The surface this binder covers on the tail terminator protein is a stretch of strands and loops with a helix along one edge, mixing aromatic and aliphatic side chains with exposed backbone and some acidic residues. The binder is a 91-residue miniprotein that lays two helices across it.

Target: MTLNKRIIEALESLGLPVVPWMDTQQYERCLIFNYSALPTGHADDTPAFELYLVQVHYICPSGYNSLTERKAVKRALFQAGFSWPEETPANDSAQKNRGNKQHYVFECQWLEGTDDGADEC

Starting binder: SDEAEAESARAFAKFILQQVMRAKRNGPFNRQIVRYVEHAIDVFRRAFKNASPEARRVIEAYERIFEAMLAAAEKGTLTIEKLREYMREVQ

This is the structural model for those sequences.
Amino acid sequence: MTLNKRIIEALESLGLPVVPWMDTQQYERCLIFNYSALPTGHADDTPAFELYLVQVHYICPSGYNSLTERKAVKRALFQAGFSWPEETPANDSAQKNRGNKQHYVFECQWLEGTDDGADEC
Amino acid sequence: SDEAEAESARAFAKFILQQVMRAKRNGPFNRQIVRYVEHAIDVFRRAFKNASPEARRVIEAYERIFEAMLAAAEKGTLTIEKLREYMREVQ
């Protein structure tokens, strides 16, 4: 199973659009995710495991009571086997926009064995 | 080399303990911690299945720590203090 599919499947129970990398549809309430490989510090060219940093962006209207959904995002990611997410409000929710959206970033990691993705061409 | 394999296993063990401590500080997530540790054990065993005999001894010590942590999480008896003890053993 690919990391894209793992993230989508973890979050789909929340009933929000889940989109990779950027929201081109301009949804009012949505989850947008990205990920990148982190170095694991191995000298050889075949690392024993890989670590991915995953970021999930949660967007909702400024008047929306987001607390329950924000807790649900963290629980859903952790239940799917990601590390417990760190939640941070994004700068544009506080300063750059004229205040009609909330924006939170959830950061967590995915541990992957070097052969986990080999079956998923 | 034996040193590289042991260092990689140590980095893995340290990372898992740190993530479990973060989860434990954020609430009573015993079932989720069990699932996370089960995943970590699976990845760890596959990653180090072909380790040299010298590195194998260190790897087996870390596997025992993960199994003890899993058992404590399953029983609901895993504490931050116990996790600190495991971290000292990994150091």

Every structure here is computed, and each verdict on binding comes from assessing a predicted interface, with nothing measured. Each mutant is built on the running best, initially the starting binder.

Where F29I and A47L are made, predicted affinity slips. The binder's loop residue Phe29 had rested against target Phe78 and Trp84, and its Ala47, in helix 2, against target Ala48. The mutant has no reliable placement, so lost aromatic contact and crowding are only guesses.

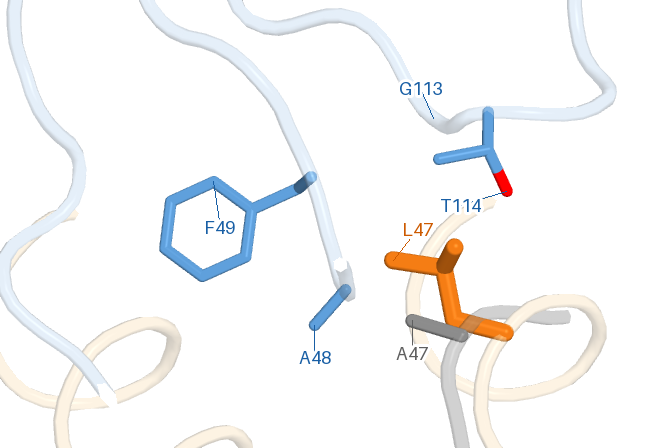
A47L near target Ala48 and Phe49, with the old side chain gray, the new one orange and target residues blue. In every panel, a dashed line is a polar contact in that particular model; the text goes by what most predictions agree on, which may be fewer bonds.

Honestly, the F12L/Q19G mutant looks like a wash in the prediction. In helix 1, leucine keeps Phe12's contacts with target Phe49 and Leu111, while glycine gives up Gln19's touch on target Ser83. Binder Val43 reaches Leu111 as Ile16 leaves it, which may compensate. Neither swap is kept.

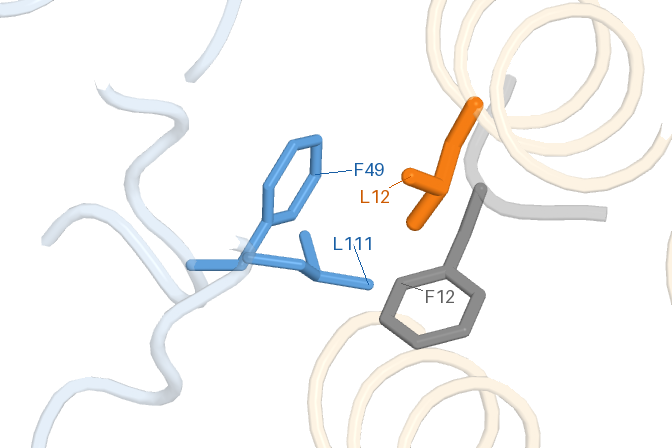
F12L beside target Phe49 and Leu111.

Grafting Q19E and A23L onto the running best loosens its predicted grip. These helix 1 positions had touched target Ser83 and Phe78, respectively. The new charge or the added bulk could be responsible, but the model cannot settle on a pose.

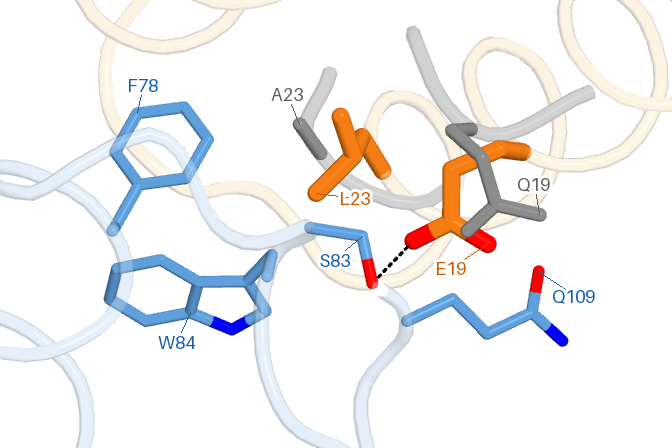
Q19E and A23L with target Phe78, Ser83 and Trp84.

With F29M and Y36H, computed affinity falls. Binder Tyr36, in helix 2, had covered target Phe78, Phe82 and Ser83, and Phe29 shared Phe78 with it. Methionine and histidine may cover that hydrophobic patch less well, though the pose is too uncertain to tell.

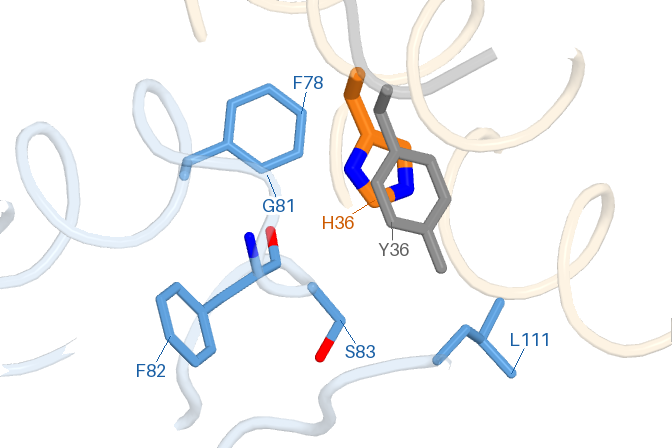
Y36H near target Phe78, Phe82 and Ser83.

The F12W/A23S mutant looks like a predicted step backward, with no dependable pose. Tryptophan may be too large for Phe12's spot against target Phe49 and Leu111, or serine too polar for Ala23's spot against target Phe78.

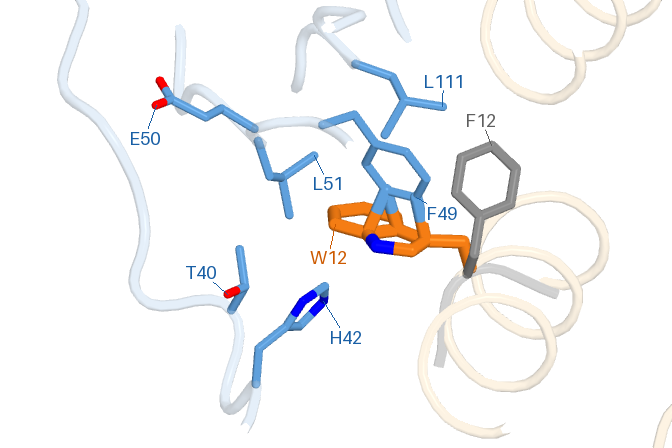
F12W among target Phe49, Leu51 and Leu111.

Adding Q19M and R46F weakens the modelled grip. Arg46, in helix 2, had formed salt bridges with target Asp115 and Asp116, which phenylalanine cannot do. That is a plausible cost, but Gln19 beside target Ser83 changes too, and the mutant's placement is unclear.

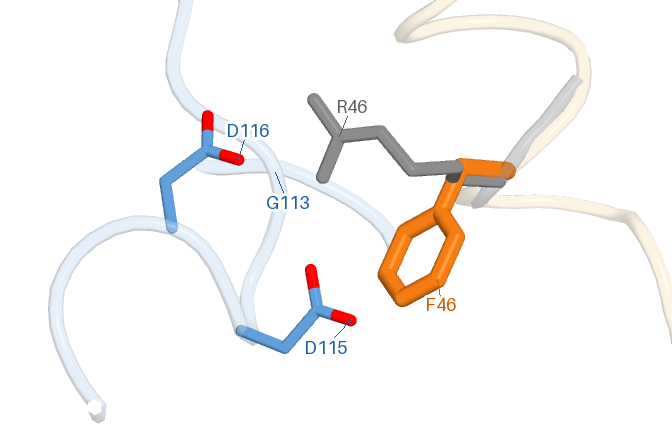
R46F, laid onto the earlier design's pose, near target Asp115 and Asp116.

Where Q32S and H39K are made, predicted affinity climbs sharply. Both sit in helix 2. Serine keeps Gln32's contact with target Phe78. Lysine preserves His39's contact with target Trp110 and its hydrogen bond to the Leu111 backbone, and adds a bond to the backbone of target Gly81. Binder Val43 also meets target Glu112. A long, flexible side chain ending in an amine suits exposed carbonyls, so lysine is a tempting explanation, although the swaps are not separated. Both go into the new running best.

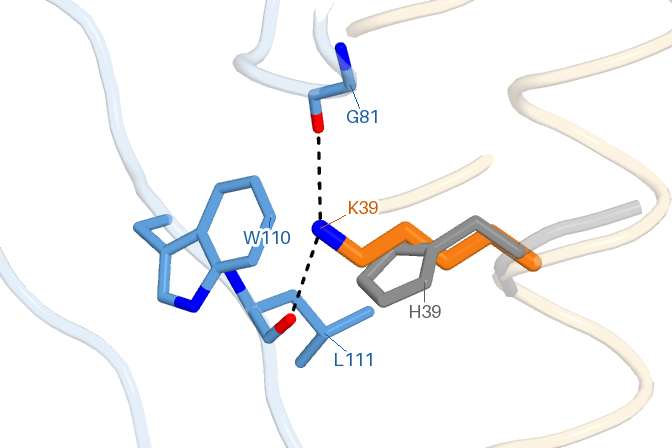
H39K with target Gly81, Trp110 and Leu111.

Honestly, the S8N/A47Y mutant looks like a big step backward in the prediction. Ser8, in helix 1, only grazes the target in the current model, whereas asparagine bonds to the target's His42 backbone and touches its Ala43 and Ala48. Tyrosine extends Ala47's contact with target Ala48 to Phe49 and Thr114, and bonds to the Glu50 and Glu112 backbones. Binder Val43 loses Glu112, but the contacts hardly explain so large a drop.

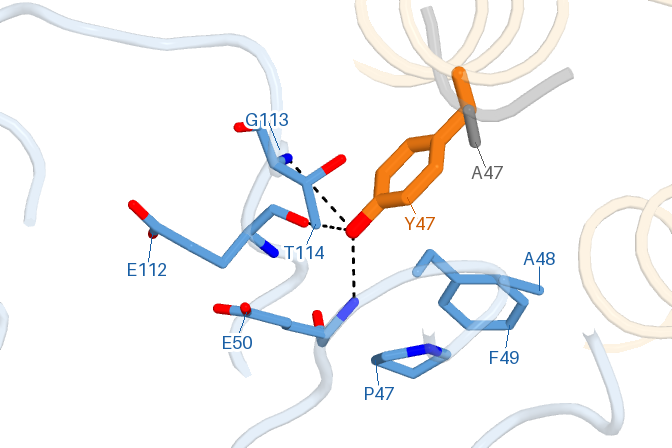
A47Y among target Ala48, Phe49, Glu50, Glu112 and Thr114.

Grafting F15W and Y36S onto the running best greatly loosens its predicted grip. Phe15, in helix 1, had lain against target Leu51 and Gln109, and Tyr36 against target Phe78, Gly81 and Ser83. With no trustworthy pose, crowding by tryptophan and a gap left by serine are both possible.

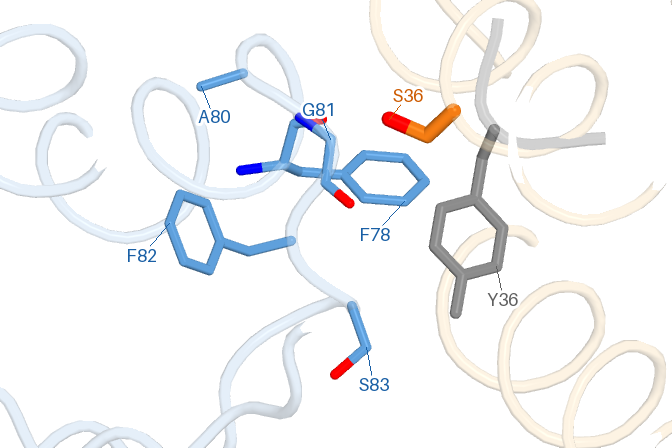
Y36S, laid onto the earlier design's pose, near target Phe78, Gly81 and Ser83.

With F29W and Y36L, expected affinity drops steeply, and the placement is again uncertain. Both swaps alter the binder's cover over target Phe78. Leucine is hydrophobic but lacks tyrosine's flat ring and hydroxyl, while tryptophan may fit poorly where Phe29 met Phe78 and Trp84.

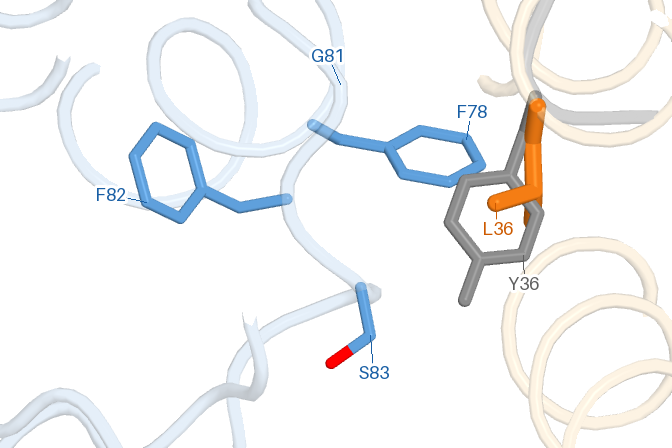
Y36L, laid onto the earlier design's pose, near target Phe78, Phe82 and Ser83.

The A4T/F12M mutant looks like a major setback in the model. In helix 1, Ala4 had just brushed target His42, and threonine makes no lasting contact. Methionine retains Phe12's partners, target Phe49 and Leu111, while binder Tyr36 loses target Ser83. These small changes leave the size of the loss unexplained.

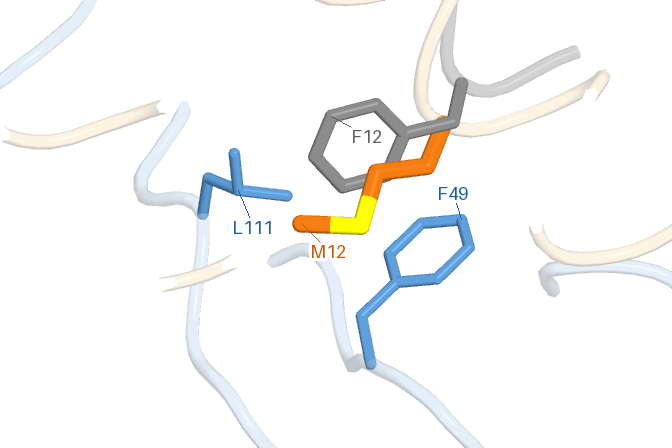
F12M beside target Phe49 and Leu111.

Grafting A11W and N26E onto the running best improves its predicted grip. Ala11, in helix 1, had no consistent partner, but tryptophan reaches target Thr40, Phe49 and Leu51. Further along that helix, glutamate keeps Asn26's contact with target Trp84. Binder Ala23 also gains Trp84, and binder Phe48 gains target Phe49. Covering unused hydrophobic surface with a broad ring probably helps, though glutamate's share is unknown. Both swaps are carried forward.

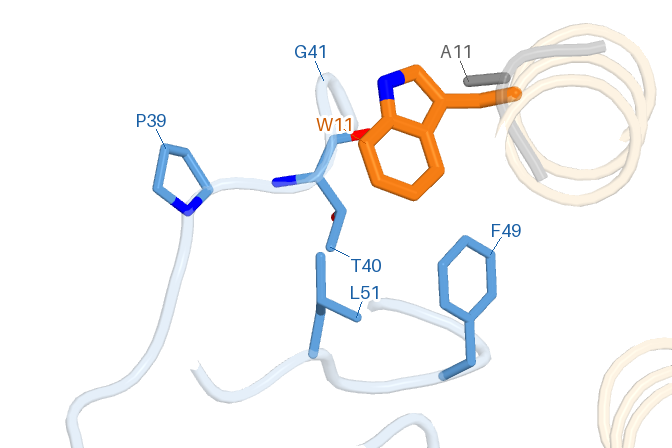
A11W with target Thr40, Phe49 and Leu51.

Where S8E and F29P are made, computed affinity is roughly preserved. Glutamate trades Ser8's hydrogen bond to target His42 for one to the target's Ala48 backbone, and touches His42, Pro47 and Ala48. Proline drops Phe29's contact with target Trp84, but neighboring binder Pro28 meets Phe78 and Trp84, and binder Glu26 bonds to Trp84. The neighbors seem to fill in, so a ring at 29 may be dispensable here. The running best stays unchanged.

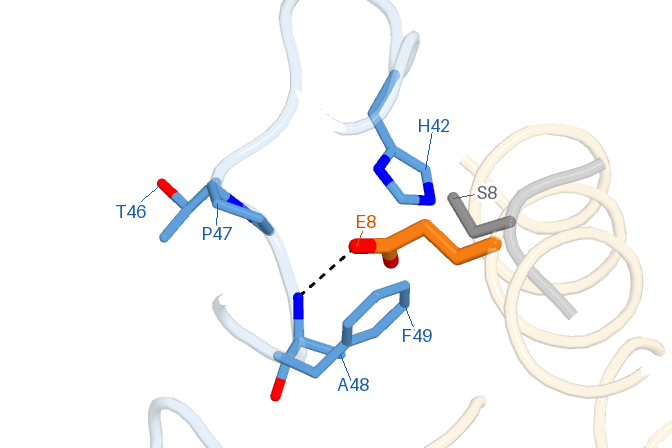
S8E near target His42, Pro47 and Ala48.

Honestly, the Y36F/A47V mutant looks like a large predicted step backward. Phenylalanine keeps target Phe78, Phe82 and Ser83 but loses Gly81, and binder Lys39 loses its bond to the Gly81 backbone. Valine adds target Phe49 to Ala47's contact with Ala48. Binder Glu26 gains a bond to target Trp84, and Phe29 reaches target Arg75. Tyrosine's hydroxyl may help organize the contacts around Gly81, but valine could share the blame.

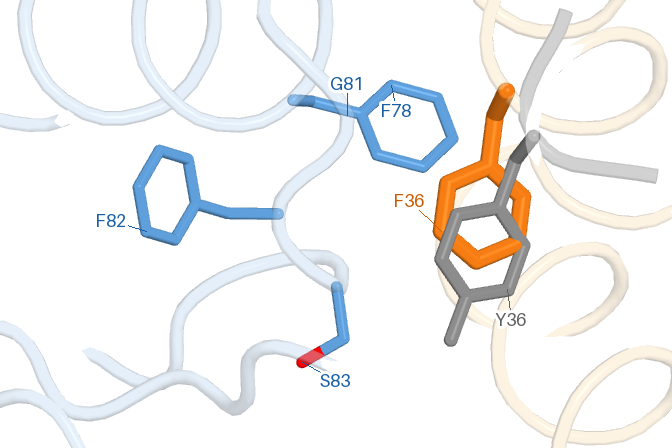
Y36F with target Phe78, Gly81, Phe82 and Ser83.

Putting S8E and V20I into the running best badly weakens its modelled grip. Ser8 had bonded to target His42, while Val20, in helix 1, had no regular target contact. Since S8E is tolerated alongside F29P, isoleucine may be disturbing the binder's own packing, but there is no reliable pose to check.

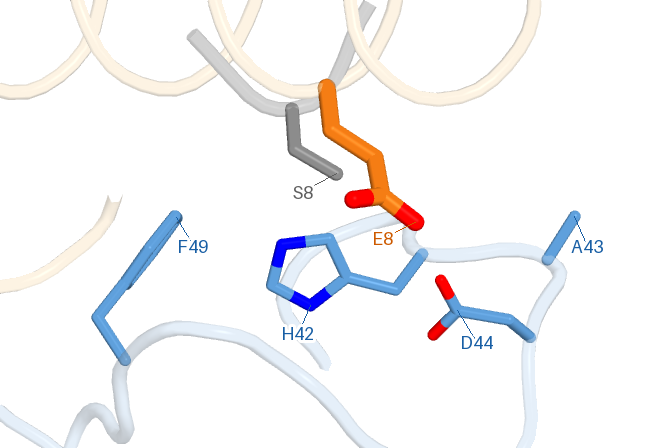
S8E, laid onto the earlier design's pose, near target His42 and Asp44.

Where S8E and A47V are made, predicted affinity slips. Glutamate keeps Ser8's hydrogen bond to target His42 and also lies against His42 and Phe49. Valine again touches both target Ala48 and Phe49. The added contacts do not explain a loss, though valine's modest helix preference might contribute.

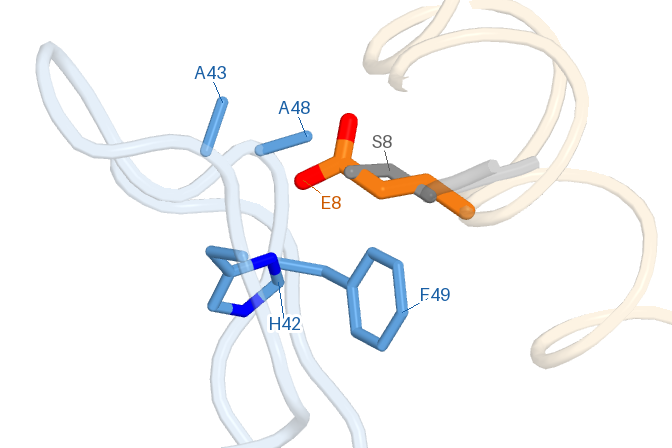
S8E with target His42, Ala48 and Phe49.

The best design overall carries A11W, N26E, Q32S and H39K. It is predicted to bind far better than the starting binder, and its interface is modelled with confidence.

Final binder: SDEAEAESARWFAKFILQQVMRAKREGPFNRSIVRYVEKAIDVFRRAFKNASPEARRVIEAYERIFEAMLAAAEKGTLTIEKLREYMREVQ

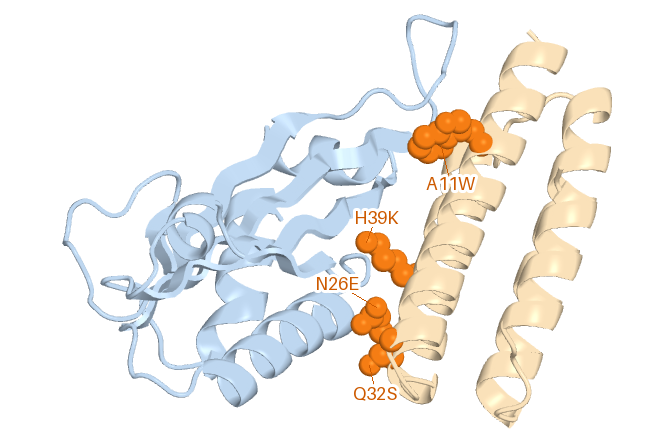
The whole final complex, with the target pale blue, the binder pale orange and side chains that differ from the start as orange spheres.

So what does this target want? With the caveat that every swap has a partner, the predictions favor broad hydrophobic cover from binder Trp11, Phe12 and Phe15 over target Phe49, Leu51 and Leu111, with leucine apparently tolerable at 12. Around target Phe78 and Trp84, they favor binder Tyr36 and Ile33, a small Ala23, and the Glu26 and Ser32 of the best design. The polar anchors are binder Lys39, reaching the target's Gly81 and Leu111 backbones, and a positive Arg46 facing target Asp116.

They argue against replacing binder Tyr36 or enlarging binder Ala47, since every mutant doing either fares worse. Extra contacts alone are no guide: the modelled preference is for a large ring at position 11, where there is surface to cover, and a small side chain at 47.